Researcher: The target is a Thorarchaeota archaeon's transcription regulator AsnC/Lrp ligand binding domain-containing protein: MIVVKIFLTIKVEPNYTDTVLSQLRSFKEVSQTCLVDRGCYDIIAIIDVESFEDYRVFSVDTLAKLSHLEDYTSFITLGV

The starting nanobody, numbered sequentially along its chain, is: QVQLQESGGGLVQAGESLRLSCAASGGTLSDYALGWFRQAPGKEREFVASIFWSSGNSYAMDFVKGRFTISRDNSKNTLYLQMNSLKPEDTAVYYCAAGLVFFSRRRAEKYLYWGQGTQVTVSS

Modelled complex:
Amino acid sequence: MIVVKIFLTIKVEPNYTDTVLSQLRSFKEVSQTCLVDRGCYDIIAIIDVESFEDYRVFSVDTLAKLSHLEDYTSFITLGV
Amino acid sequence: QVQLQESGGGLVQAGESLRLSCAASGGTLSDYALGWFRQAPGKEREFVASIFWSSGNSYAMDFVKGRFTISRDNSKNTLYLQMNSLKPEDTAVYYCAAGLVFFSRRRAEKYLYWGQGTQVTVSS
Repeated sequence: MIVVKIFLTIKVEPNYTDTVLSQLRSFKEVSQTCLVDRGCYDIIAIIDVESFEDYRVFSVDTLAKLSHLEDYTSFITLGV
Repeated sequence: QVQLQESGGGLVQAGESLRLSCAASGGTLSDYALGWFRQAPGKEREFVASIFWSSGNSYAMDFVKGRFTISRDNSKNTLYLQMNSLKPEDTAVYYCAAGLVFFSRRRAEKYLYWGQGTQVTVSS
């Protein structure tokens, strides 16, 4: 079974980084989160799913409903 | 295969309002972010605002925040941009675009489908 790993870079509205971080950590698909000290984004999240379809569903049903996200960009890894 | 058609552009004076519409057809929008981009002469296309179609979650850039409101009507498959307190700096071709939610919110290169654009001209 191939595990799909997505690196998600996230820019959060000012003063909401801890709130968004807590929400991200509550999802089973989110295996890791890091705070980042760069002006371009605030959080890196690692999302582990069994298939790309599972990520597509997670993005629509969960990620797209999170408040306070200014931007995010996904980097889908090729199974390594 | 999403097809997008903008309307509502025109010539207005500074301080006036316009409402842009974007009719979407050719597919379901539930997996998409729909957004407005604009391009002034000699400048690169820039992100203005987007809405996640299924959730209604929206975001607008600071340079338009408080003046522009993005919205959508699910029953009409139509995206809107209400533009208030227009300034000459808002003069541009405005594009409606659709991109898959799982890629990005703001990156134009991640938006798959584009309308032809509607001209907005704001005179002083």

Modeller: All structures and binding effects here are inferred by computation, not observed.

Researcher: Is binding better after S104R, or not?

Modeller: Not. It's predicted to be worse. Ser104, in the binder's CDR3, hydrogen-bonds to the backbone of target Tyr72. With arginine, no reliable binding arrangement emerges, perhaps because the long side chain cannot fit where a small hydroxyl does. The starting design remains the current lead.

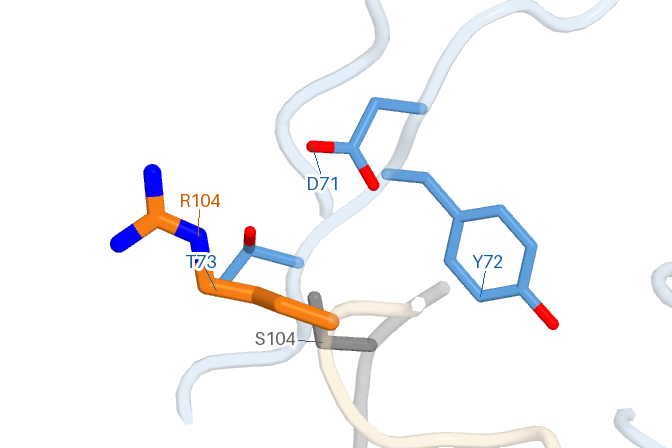
S104R near target Asp71, Tyr72 and Thr73, with the old side chain gray, the new one orange and target residues blue. Throughout, dashed lines are the polar contacts of just the one model drawn; the text goes by what most predictions agree on, which may be fewer bonds.

Researcher: How would you rate A33I, in CDR1?

Modeller: Highly beneficial, by prediction. Ala33 has no consistent target contact, and isoleucine only grazes target Tyr72. Elsewhere, binder Asn57 gains hydrogen bonds to the backbone of target Ala64 and Lys65, and Ser104 gains one to target Thr73, though binder Phe102 loses one to target Tyr55. The larger hydrophobic side chain may brace the neighbouring loops. This becomes the current lead.

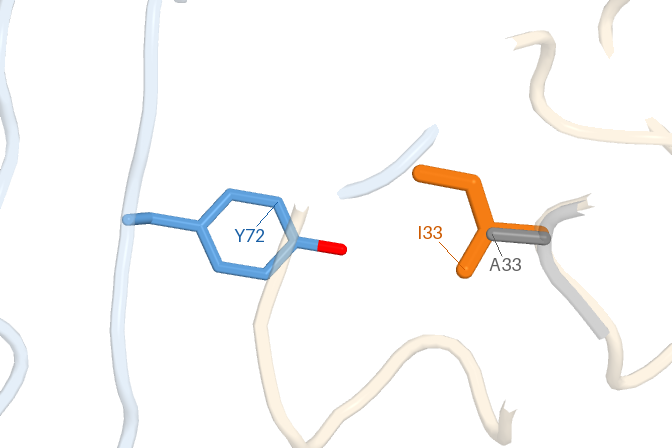
A33I beside target Tyr72.

Researcher: If N57S goes into CDR2, what happens to binding?

Modeller: Predicted binding stays about the same. Asn57 hydrogen-bonds to the backbone of target Ala64, Lys65 and Leu66. The shorter serine keeps only the Leu66 bond, while binder Phe102 regains its bond to target Tyr55. Either the changes offset each other or those extra bonds matter little. Asn57 stays.

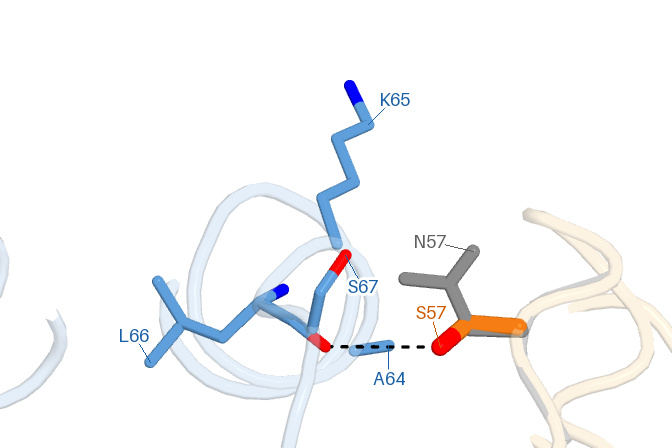
N57S with target Ala64, Lys65, Leu66 and Ser67.

Researcher: Is the R105W variant a poorer binder than the current lead?

Modeller: Yes, it's predicted to be far poorer. Arg105 in CDR3 lies against target Asp71 and Tyr72 and pairs backbone to backbone with Tyr72. Tryptophan leaves the complex without a dependable pose. A broad, rigid ring probably cannot replace a flexible, positive side chain along this acidic strand.

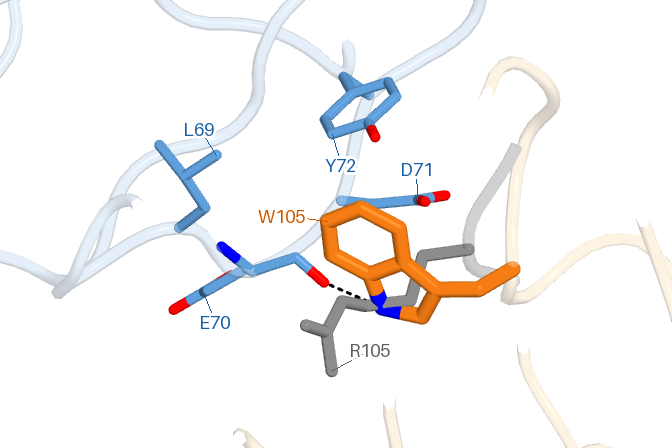
R105W with target Leu69, Glu70, Asp71 and Tyr72.

Researcher: What would you expect from F103M, also in CDR3?

Modeller: Expect stronger binding, probably. Both residues make the same main-chain hydrogen bond with target Ser74, and binder Ser55 stops resting against target Lys65, so the contacts don't explain the gain. Flexible methionine may simply be easier to accommodate. The current lead now carries A33I/F103M.

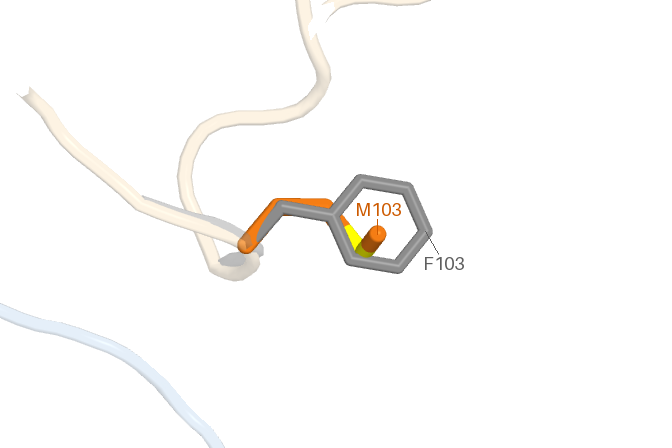
Close-up of F103M, with no target residue near enough to draw.

Researcher: Does I33G improve binding, or not?

Modeller: It doesn't. The prediction is much worse. Glycine gives up isoleucine's light touch on target Tyr72, and binder Arg105 also stops packing against that tyrosine. Since alanine also does much worse than isoleucine, hydrophobic bulk here seems to support the surrounding interface.

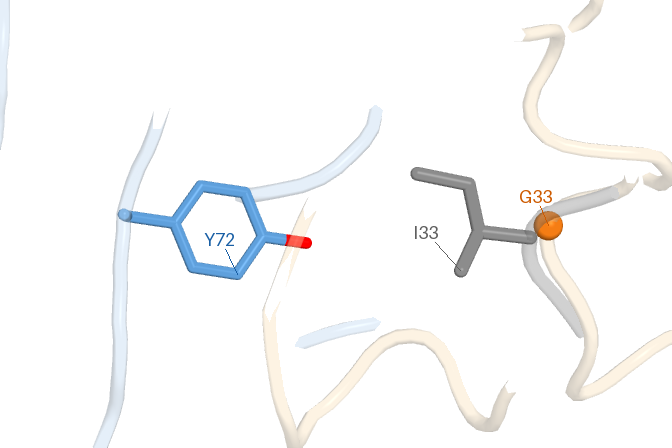
I33G beside target Tyr72.

Researcher: Rate I33L as an edit.

Modeller: Neutral, most likely, in the predictions. Leucine brushes target Tyr72 just as isoleucine does, and binder Val101 picks up contact with target Ala64. Size and hydrophobicity apparently matter more than where the side chain branches. The current lead keeps Ile33.

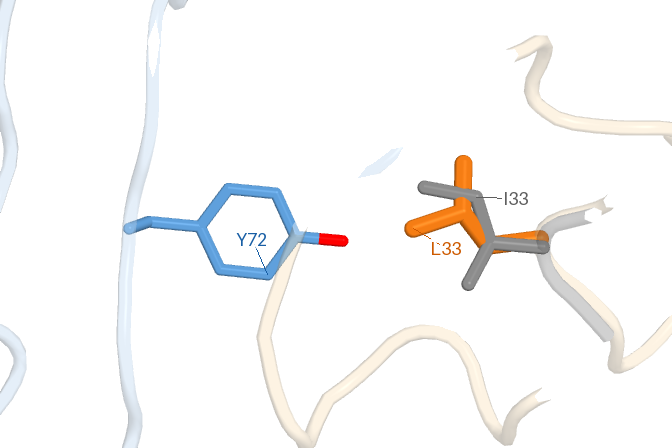
I33L beside target Tyr72.

Researcher: Suppose S104T is introduced. What happens to binding?

Modeller: It's predicted to decrease. Threonine preserves serine's hydrogen bonds to target Thr73 and the Tyr72 backbone, but loses the close packing on Thr73. Binder Phe102 regains its bond to target Tyr55, yet that isn't enough. Taken with the arginine result, this suggests a site too tight for even an extra methyl group.

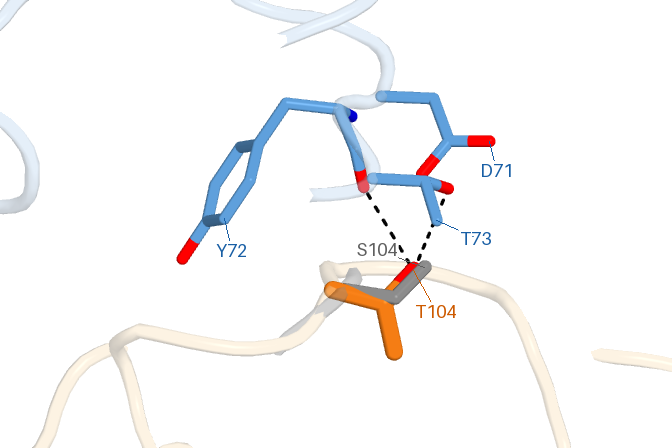
S104T with target Asp71, Tyr72 and Thr73.

Researcher: Does F102Y, in CDR3, make a poorer binder than the current lead?

Modeller: No, an equivalent one, as modelled. Either ring sits against target Phe52, Tyr55 and Ile76, with the backbone hydrogen-bonded to target Ser74. The added hydroxyl finds no partner and seems to cost nothing in this arrangement. Phe102 stays.

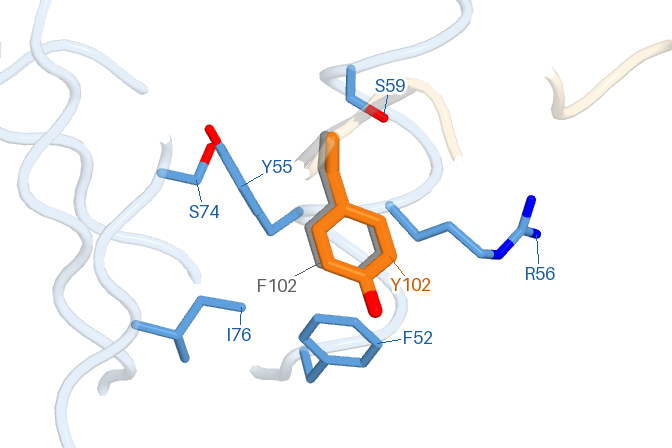
F102Y with target Phe52, Tyr55, Ser74 and Ile76.

Researcher: What should I expect from R106L, further along that loop?

Modeller: Expect weaker binding, likely. Leucine keeps arginine's packing and backbone hydrogen bond with target Asp71, but its neighbours shift. Binder Ser104 loses its hold on target Thr73, and Arg105 comes off Asp71 while gaining a bond to the target's Glu70 backbone. A hydrophobic residue probably suits this acidic patch less than a positive one.

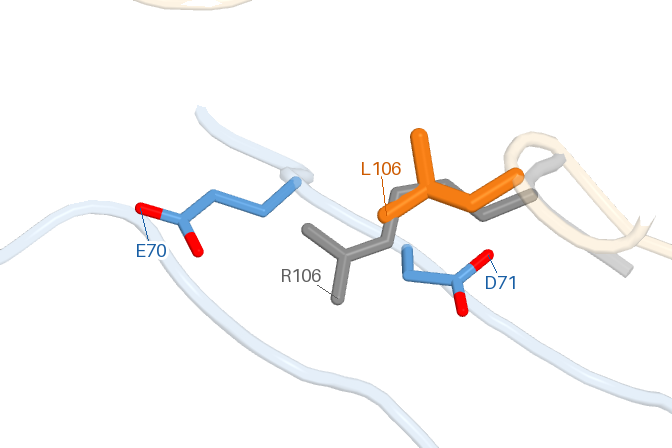
R106L with target Glu70 and Asp71.

Researcher: Is binding better after F102I/R106K?

Modeller: No, it's predicted to be worse. Ile102 still meets target Tyr55 and Ser74 but loses the ring's contacts with target Phe52 and Ile76, and binder Val101 leaves target Val60. Lys106 holds on to target Asp71 and adds a salt bridge to Glu70. Reduced hydrophobic packing is a plausible cause, but the two edits can't be separated.

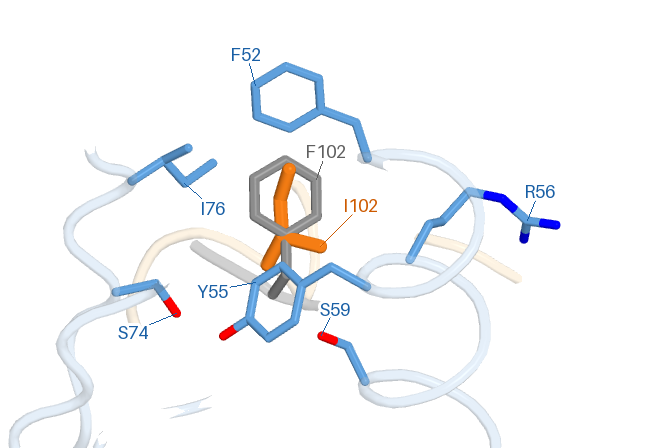
F102I with target Phe52, Tyr55, Ser74 and Ile76.

Researcher: How do you rate N57T/M103D?

Modeller: Very harmful, the predictions suggest. Thr57 keeps asparagine's bond to the target's Ala64 backbone but drops the one to Lys65. Asp103 loses the main-chain pairing with target Ser74 and only skims Tyr72, while binder Ser104 lets go of target Tyr72 and Thr73. New packing on target Lys65 and Glu70 doesn't compensate. A negative charge may dislodge CDR3 from the strand, although Thr57 could share the blame.

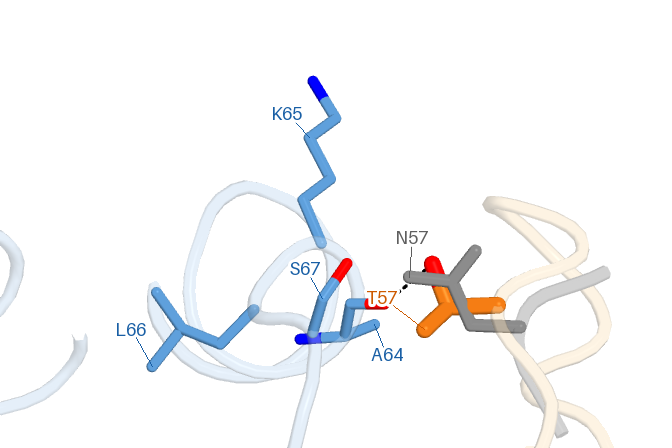
N57T with target Ala64, Lys65, Leu66 and Ser67.

Researcher: With S54R/F102V, what happens to binding?

Modeller: Predicted binding falls sharply. Ser54 in CDR2 hardly reaches target Val60 and Ala64, whereas arginine packs on Val60 and forms a salt bridge with target Asp61. Val102 keeps target Phe52, Tyr55 and Ser74, trades Ile76 for Arg56, and adds a backbone bond to Tyr55. These contacts don't explain the drop. Both designs lacking a ring at 102 fare poorly, but each carries a second edit.

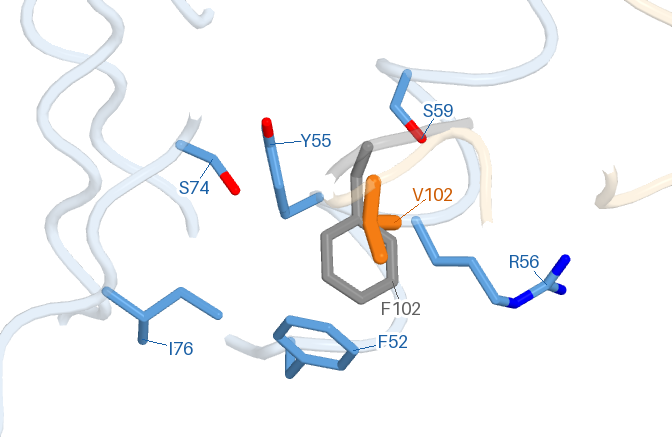
F102V with target Phe52, Tyr55, Arg56 and Ile76.

Researcher: Is I33G/R105P a poorer binder than the current lead?

Modeller: Yes, far poorer by prediction, with no trustworthy placement on the target. In the current lead, Ile33 and Arg105 both touch target Tyr72, and Arg105 also packs on Asp71 and bonds to the Leu69 and Tyr72 backbone. Proline lacks the amide hydrogen used in strand pairing, but Gly33 is very damaging alone, so proline's share is unknown.

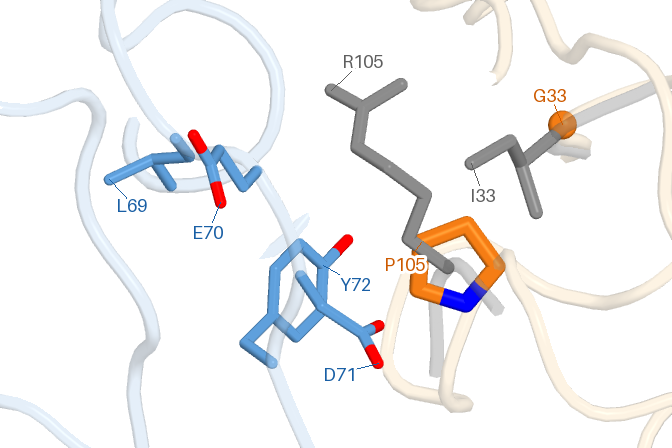
R105P and I33G with target Leu69, Glu70, Asp71 and Tyr72.

Researcher: What would you expect from F52T/K110E?

Modeller: Expect tighter binding, probably. The binder's Phe52, in CDR2, packs on target Ala64 and Tyr72, while threonine just brushes Ala64. Position 110, in CDR3, makes no lasting target contact either way. Binder Asn57 gains target Ser67, and Leu100 settles against target Arg56. The salt bridge from binder Asp31 to Arg56 goes, as do Val101's bond to target Tyr72 and Phe102's packing on the target's Phe52. Removing the ring may let CDR3 reseat, but neither edit can be credited alone. Both join the current lead.

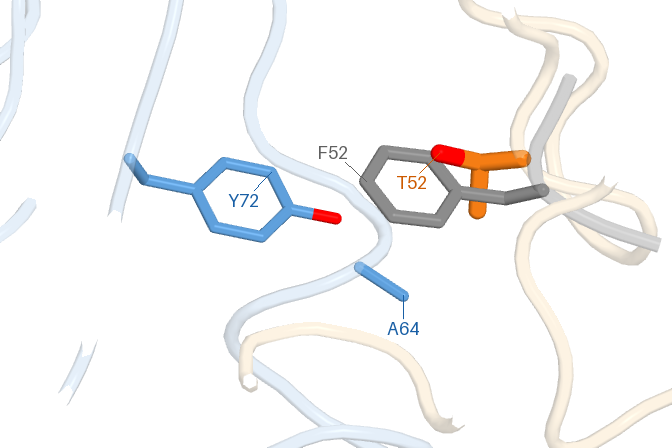
F52T with target Ala64 and Tyr72.

Researcher: Is binding any better with R106P?

Modeller: No, it's predicted to be much worse. Arg106 now forms salt bridges with target Glu70 and Asp71, alongside hydrogen bonds involving the backbone. Proline removes the charge and the amide hydrogen and constrains the loop, which probably explains why no convincing complex forms.

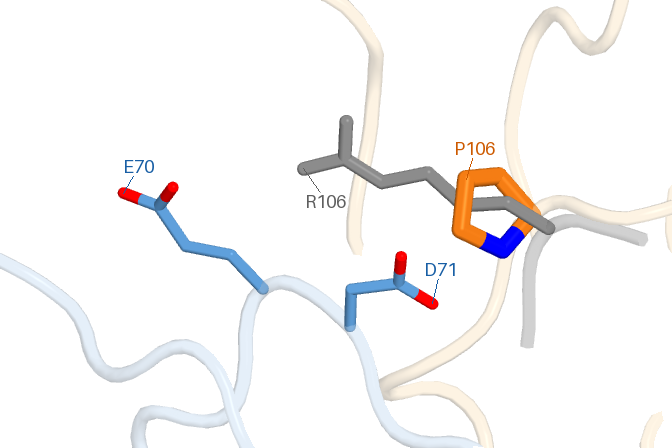
R106P laid onto the earlier design's pose, with target Glu70 and Asp71.

Researcher: Rate R107F, next door in CDR3.

Modeller: Most likely very harmful to predicted binding. Arg107 only grazes target Thr73 and Phe75, yet with phenylalanine the binding pose becomes uncertain. Such light contacts don't account for that. Arginine forms a salt bridge with target Asp71 in the starting design, so its charge may still help, or it may support the loop's shape.

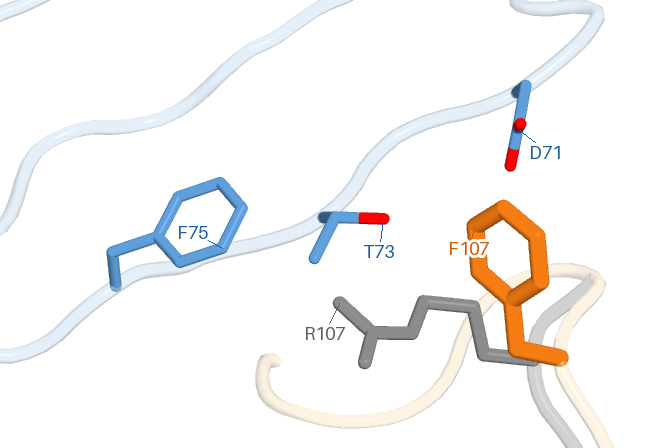
R107F laid onto the earlier design's pose, with target Asp71, Thr73 and Phe75.

Researcher: If F102Y goes into the current lead, now carrying F52T/K110E, what happens?

Modeller: Predicted binding decreases. Phe102 now nestles among target Leu8, Leu63, Ala64, Leu69 and Tyr72. Tyrosine instead lies against target Phe52, Tyr55, Arg56 and Ser59, keeping only the Ser74 backbone bond. Binder Asp31 regains its salt bridge, but Leu100 and Val101 lose their contacts with target Arg56. The hydroxyl, tolerated in the earlier arrangement, probably doesn't suit this hydrophobic pocket. Phe102 stays.

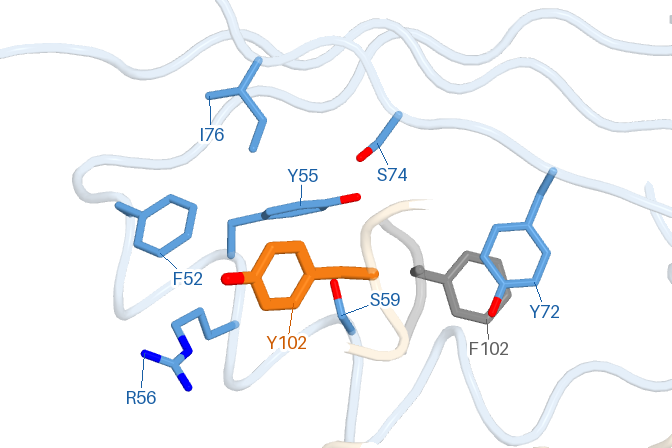
F102Y with target Phe52, Tyr55, Arg56, Ser59 and Tyr72.

Researcher: Which design comes out best overall?

Modeller: The one carrying A33I/F52T/F103M/K110E. It has a confidently modelled interface and is predicted to bind far better than the start: QVQLQESGGGLVQAGESLRLSCAASGGTLSDYILGWFRQAPGKEREFVASITWSSGNSYAMDFVKGRFTISRDNSKNTLYLQMNSLKPEDTAVYYCAAGLVFMSRRRAEEYLYWGQGTQVTVSS

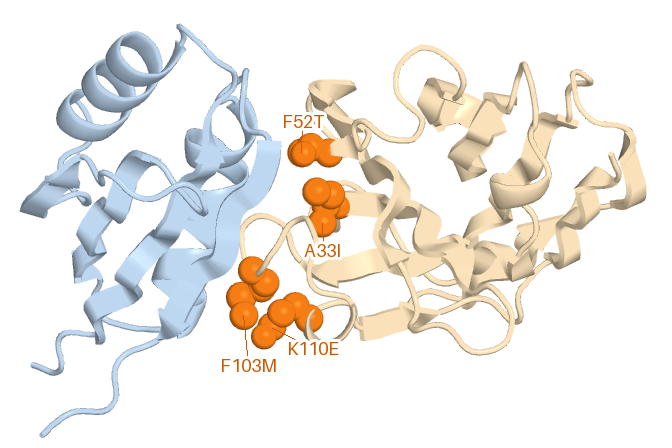
The whole final complex, target pale blue and binder pale orange, with side chains that differ from the start as orange spheres.

Researcher: What does this target want from a binder?

Modeller: The predictions favor a CDR3 whose residues 102 to 106 hydrogen-bond along the target's strand from Glu70 to Ser74. They favor phenylalanine at 102 for the hydrophobic pocket, methionine at 103 against target Phe52 and Arg56, a small serine at 104, and arginines at 105 to 107 near the acidic Glu70 and Asp71. Position 33 does best with isoleucine or leucine, 57 accepts asparagine or serine, and Thr52 and Glu110 are favored as a pair.

The predictions argue against glycine at 33, larger residues at 104, proline or hydrophobic replacements for those arginines, and tyrosine at 102 once the ring occupies the pocket. Aspartate at 103 and smaller aliphatic residues at 102 are also suspect, though they appear only alongside other edits.